# Minibinder mutations against a Chlorella glutathione transferase

This site on Chlorella glutathione transferase posed a problem of mixed chemistry. Aromatic and aliphatic side chains lay among polar amides and charged groups, so a 65-residue helical binder had to cover greasy surface without leaving polar atoms stranded. The structures and outcomes described here came from computation and were not verified by measurement.

Target: MESDPPKLFVDRLSQPSRTCLIFCRVAGIPFEEKVVTLGKKEQLRPEFLAVNPLGKVPALQDGAFCLPESSAILKYLCGSRRAADHWYPRDLRARAQLDAVMAWHASSLRIGSMLVVWNRAISLNLGFPSNEPLVTSYGLPTLVTALEHLERVWLREGPFVAGRRQLSVADLLLVCEVEQLCLLDGATQGPGMAELLAPHPRVQAWLQRVRQECAPHYDEVHALLRKSRDRLVARKQQAGSKL

Starting binder: MKELIKALAYILKQDPQARKVFLKEAKKLGDDPKALKEFAVSFYASFAMAGDVNVSPDDVKKFLS

Helix 2 of the binder began against target P133, L134, S137 and Y138, helix 3 ran from target N131 toward R110, and helix 4 reached target K41 and F128. Each variant was compared with its parent, the best design up to that point.

## F47M

As a result of F47M, predicted affinity increased. In helix 3, the phenylalanine had touched target L115, L134 and Y138. Methionine kept L134 and Y138, while binder A50 took up L115 and binder G51 lost its backbone hydrogen bond to target K56. A flexible side chain may have let the helix settle more comfortably. The mutation was retained.

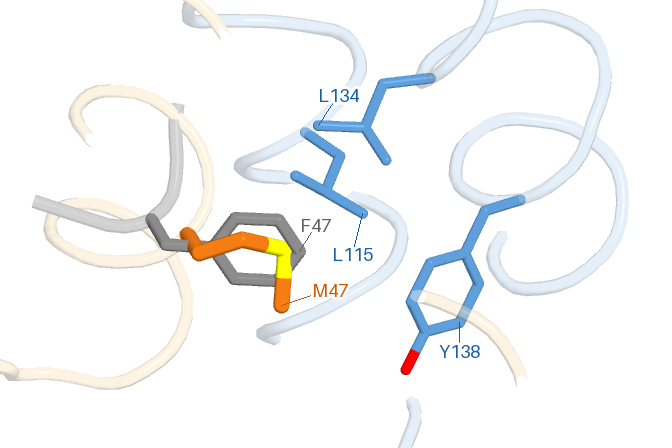
F47M near target L115, L134 and Y138, with the old side chain gray, the new one orange and target residues blue. Here and below, any dashes link polar atoms that lie close in one sampled model; the description keeps to bonds found in a majority of the models.

## Q17R/D52G/N54P/S56D

Q17R/D52G/N54P/S56D left the binder's modelled hold about as it was. In helix 2, R17 traded a hydrogen bond to the backbone of target S137 for one to T142. In the binder's loop, G52 gave up a salt bridge to target R110 and a backbone bond to K56, but escaped the like charge of E69. P54 and D56 only grazed the target. Gains and losses may have cancelled, and the parent stayed.

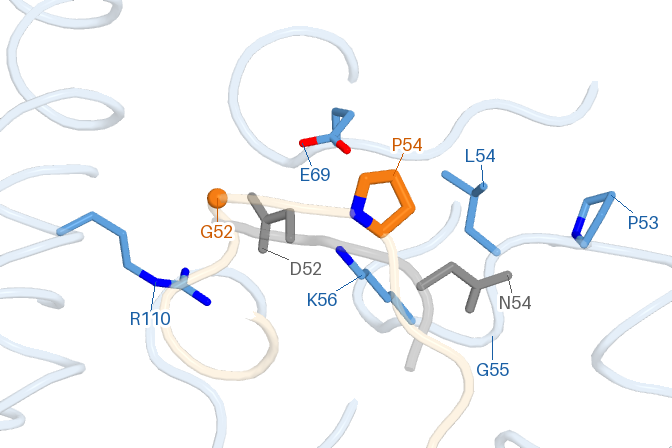
N54P and D52G near target L54, K56, E69 and R110.

## D15K/S42F/S46E/A48Y

The D15K/S42F/S46E/A48Y variant was dropped, with far worse predicted binding. It could not be placed reliably on the target. Binder D15, S42 and S46 had hydrogen-bonded to target Y138, N131 and N119 respectively, while A48 had no stable contact. Replacing these short polar groups with larger ones plausibly disrupted the fit, though no single mutation could be blamed.

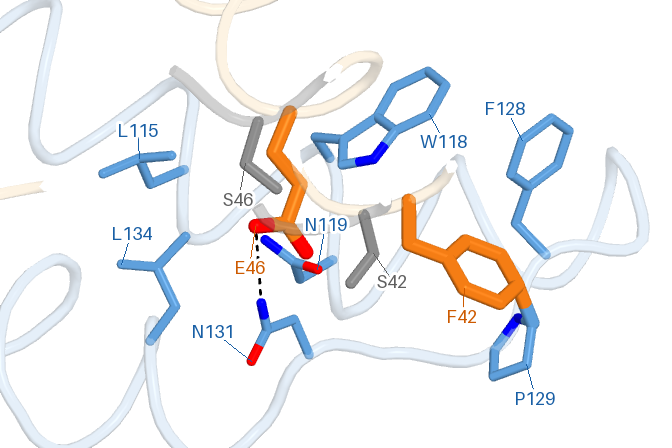
S46E and S42F near target W118, N119, P129 and N131.

## A48G/A50G/D52E/P57A

Once A48G/A50G/D52E/P57A was introduced, the predicted interaction weakened sharply, and no dependable binding geometry emerged. Binder A50 had rested against target I111 and L115, P57 against F128, and D52 had paired with R110. The set trimmed hydrophobic surface and put two glycines into helix 3, which may have destabilized it. It was discarded.

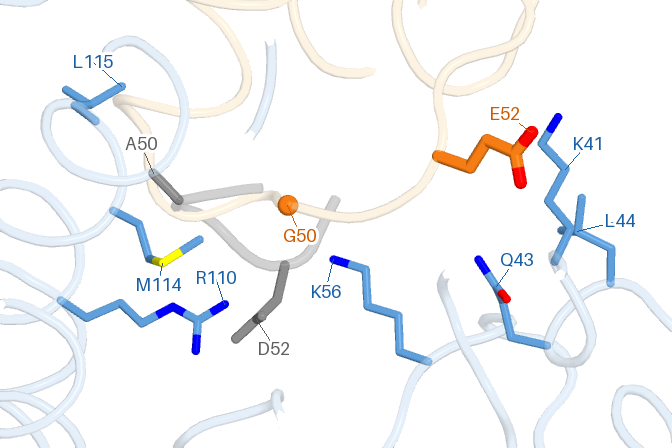
D52E and A50G near target K56, R110 and L115, with the variant overlaid on the earlier design's pose.

## G51Y

With G51Y, computed affinity rose. The glycine in helix 3 had made no lasting contact, whereas tyrosine lay against target I111. Covering that aliphatic side chain probably helped, as might removing a glycine from a helix. This variant became the parent.

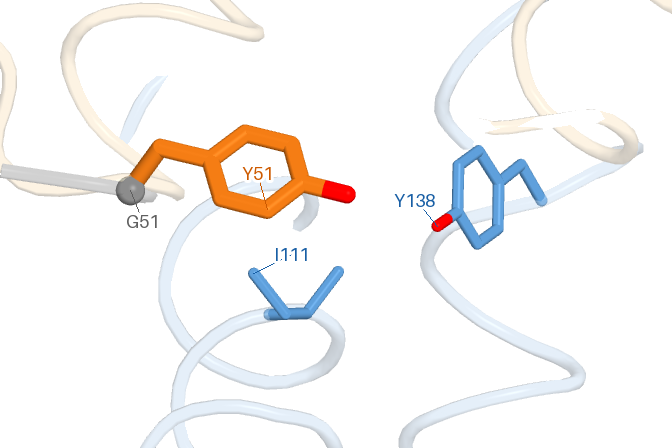
G51Y beside target I111 and Y138.

## Q17R/M49Q/A50Y/N54P

Q17R/M49Q/A50Y/N54P tightened the predicted hold. In helix 3, A50 had touched target I111 and L115, with a backbone bond to R110. Y50 spread across target A106, R110, I111 and M114 and hydrogen-bonded to the A106 backbone, a good use of a ring with a polar tip.

Binder Q49 kept target W118 but lost M114 and its backbone bond to R110. R17 and P54 also shed hydrogen bonds, and Y51 left target I111. Y50 looked the likeliest source of the gain but was not tested alone. All four mutations were carried forward.

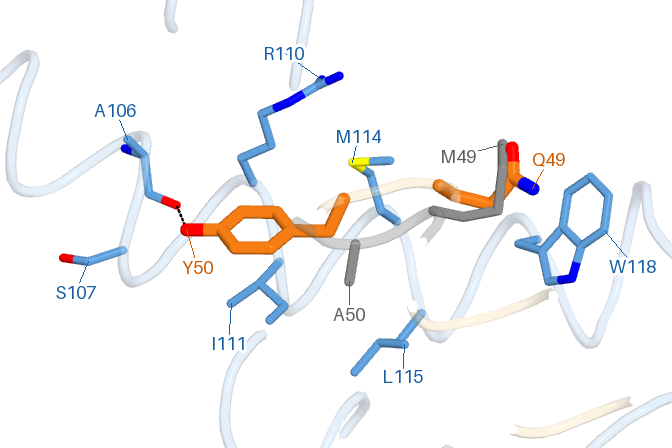
A50Y and M49Q near target A106, R110, I111, M114 and W118.

## A18R/E38K/Y50L/K61Y

The A18R/E38K/Y50L/K61Y variant was predicted to bind far worse and was rejected. Its position on the target was uncertain. Leucine could not supply binder Y50's hydrogen bond to target A106, and arginine may have been too large where binder A18 met target Y138. Binder K61 had also bonded to the backbone of target L126, while E38 had only brushed P129. The causes could not be separated.

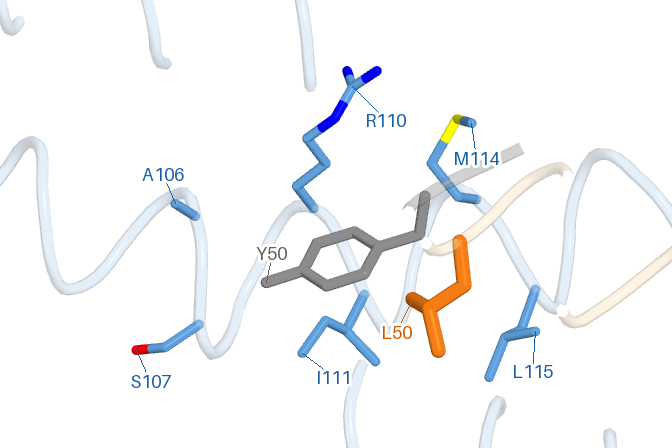
Y50L near target A106, R110, I111 and M114.

## R17L/S42R/Y51E/D52E

After R17L/S42R/Y51E/D52E, the modelled interaction weakened greatly, leaving no trustworthy placement. Binder S42 had fitted against target P129 and N131, where arginine may have lacked room. Adjacent glutamates at binder 51 and 52 may also have been repelled by target E69, already close to D52. The parent was kept.

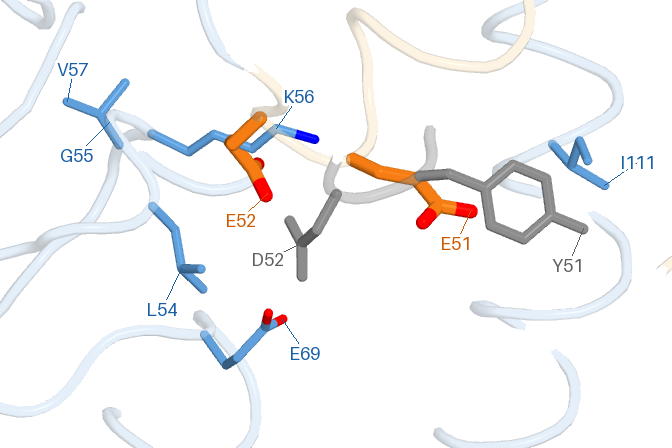
D52E and Y51E near target K56, E69 and I111, with the variant superimposed on the earlier design's pose.

## A45D

As a result of A45D, expected affinity decreased. The alanine in helix 3 had sat against target F128, while aspartate only skimmed W118. Binder S42, P57 and D58 also lost packing against target P129, F128 and K41 respectively. A carboxylate was probably costly to strip of water beside these aromatic rings, and the mutation was not adopted.

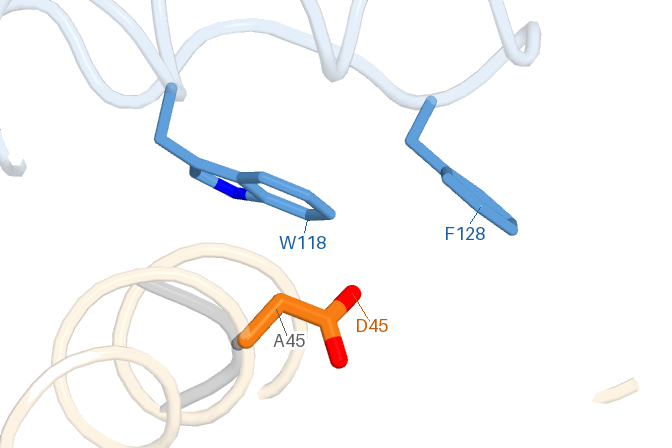
A45D beside target W118 and F128.

## F39L/A45L/S56D/P57F

F39L/A45L/S56D/P57F left the predicted grip tighter. Binder A45 and P57 had each reached only target F128. L45 added W118, and F57, in helix 4, added both W118 and L126. In the loop, D56 formed a salt bridge with target K41 and touched L44, where serine had made no stable contact. Binder L39 gave up the phenylalanine's contacts with target N131 and P133.

Fuller burial of the aromatic patch and the new charge pair plausibly outweighed that loss. The whole set entered the parent.

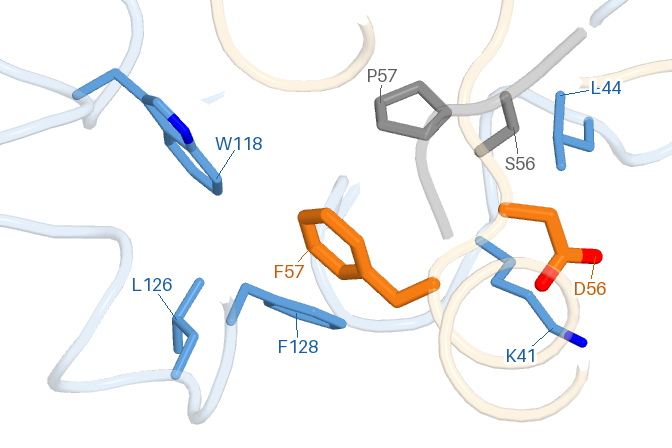
P57F and S56D near target K41, L44, W118, L126 and F128, with the old binder overlaid on the new pose.

## E38R

The E38R variant brought no real gain or loss in predicted binding. Either side chain at this helix 3 position leaned on target P129, suggesting that the contact was largely indifferent to charge. E38 remained.

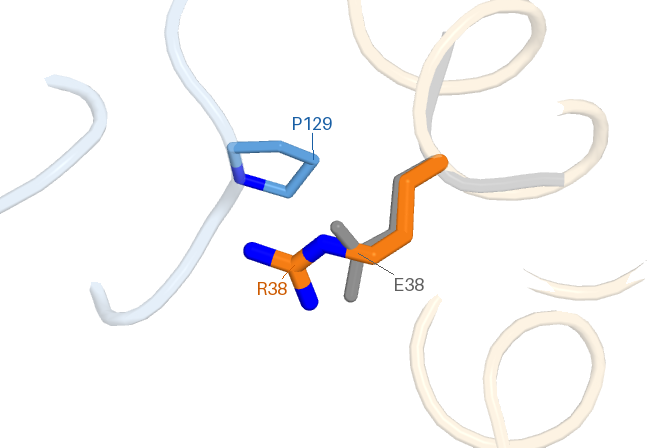
E38R beside target P129.

## L45F/D52E/F57W/K61G

Once L45F/D52E/F57W/K61G was introduced, the computed interaction became much weaker. Binder F45 still met target W118 and F128, but W57 lay against target L44, L49 and L54, away from the aromatic patch. G61 lost target F128, and binder residues 52 and 56 lost their salt bridges to target K56 and K41. Crowding by the larger rings may have displaced helix 4. The set was abandoned.

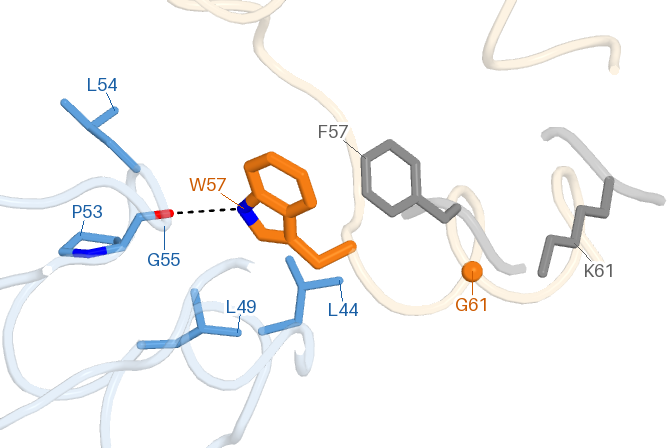
F57W and K61G near target L44, L49 and L54, with the old binder superimposed on the new pose.

## S46I

With S46I, predicted affinity fell steeply. The serine in helix 3 had hydrogen-bonded to target N119. Isoleucine touched target L115, W118, N119 and L134 but could not make that bond. Binder V41 and S42 lost target P129, and M47 lost L134. Despite its wider contact, the branched side chain apparently pushed its neighbours away and deprived an amide of its partner. S46 stayed.

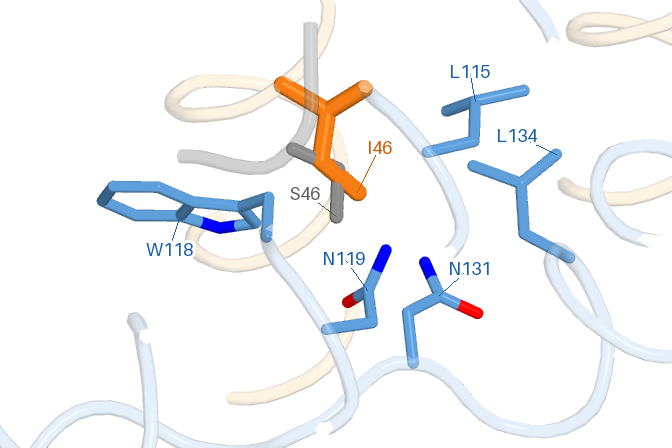
S46I among target L115, W118, N119 and L134.

## A18V/M47V/Q49N/Y50I

A18V/M47V/Q49N/Y50I left the modelled hold far looser. Binder I50 touched target I111 and L115 but lost A106 and M114, V47 lost L134, and N49 exchanged M114 for W118. Binder V18 still met target Y138, but D15 no longer did. The new β-branched residues, which suit helices poorly, may have compounded these losses. None of the mutations was kept.

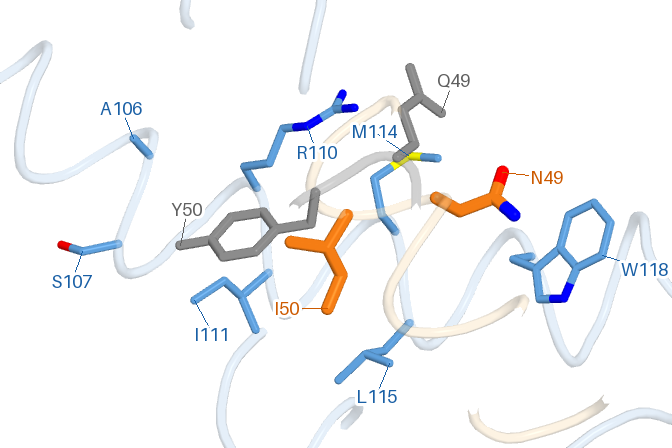
Y50I and Q49N near target A106, R110, I111, M114 and W118.

## D15M

The D15M variant was set aside as a far worse predicted binder. Methionine in this binder loop still touched target Y138 but lost the aspartate's hydrogen bond. Binder E38, V41 and S42 also came away from target P129. A carboxylate accepting the tyrosine's hydroxyl hydrogen may therefore have helped orient the whole binder.

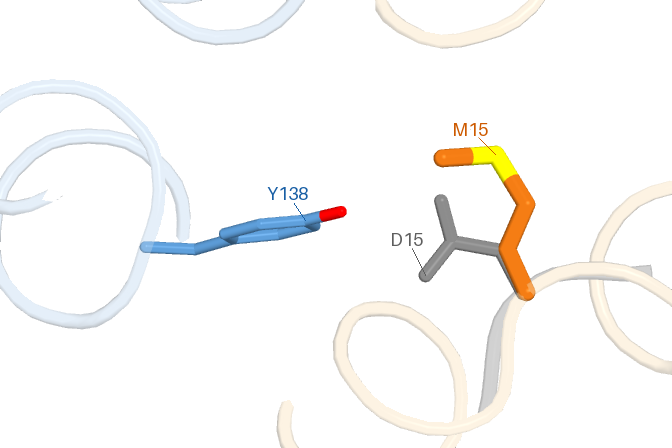
D15M beside target Y138.

## K24R

After K24R, the predicted interaction persisted essentially unaltered. Lysine in helix 2 had made no stable contact, while arginine hydrogen-bonded to target S137, which binder V21 now touched too. The contacts did not explain the lack of gain, and K24 remained.

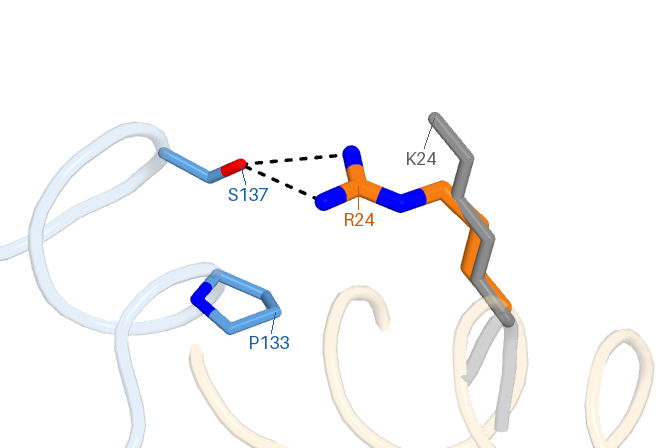
K24R near target P133 and S137.

## The resulting design and the target's preferences

The best design was the parent established by F39L/A45L/S56D/P57F, which also carried Q17R/F47M/M49Q/A50Y/G51Y/N54P. It was predicted to bind far better than the start, with a confidently modelled interface.

Final binder: MKELIKALAYILKQDPRARKVFLKEAKKLGDDPKALKELAVSFYLSMAQYYDVPVDFDDVKKFLS

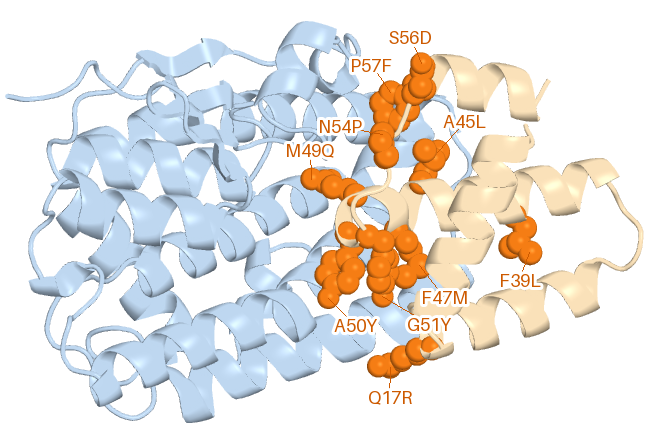
The final complex, with the target pale blue, the binder pale orange and side chains that differ from the start as orange spheres.

The predictions favored short hydrogen-bonding side chains at binder 15 and 46: aspartate for target Y138 and serine for target N119. Hydrophobic replacement of either alone was very costly. Binder S42 bonded similarly to target N131, though it was only mutated in combinations.

Elsewhere they favored fitted hydrophobic coverage, with binder L45 and F57 over target W118 and F128, M47 against target L134, and Y50 spanning target A106, R110, I111 and M114. Of these, only M47 was tested alone. Tyrosine also beat glycine at binder 51, although its contact did not persist. Binder aspartates 52, 56 and 58 complemented target K56 and K41, while positions 24 and 38 tolerated arginine without benefit.

The predictions argued against an acid at binder 45 and, less conclusively because the evidence came from combined mutations, against bulk at 18 and 42, glutamate at 52, tryptophan at 57 and replacing tyrosine at 50.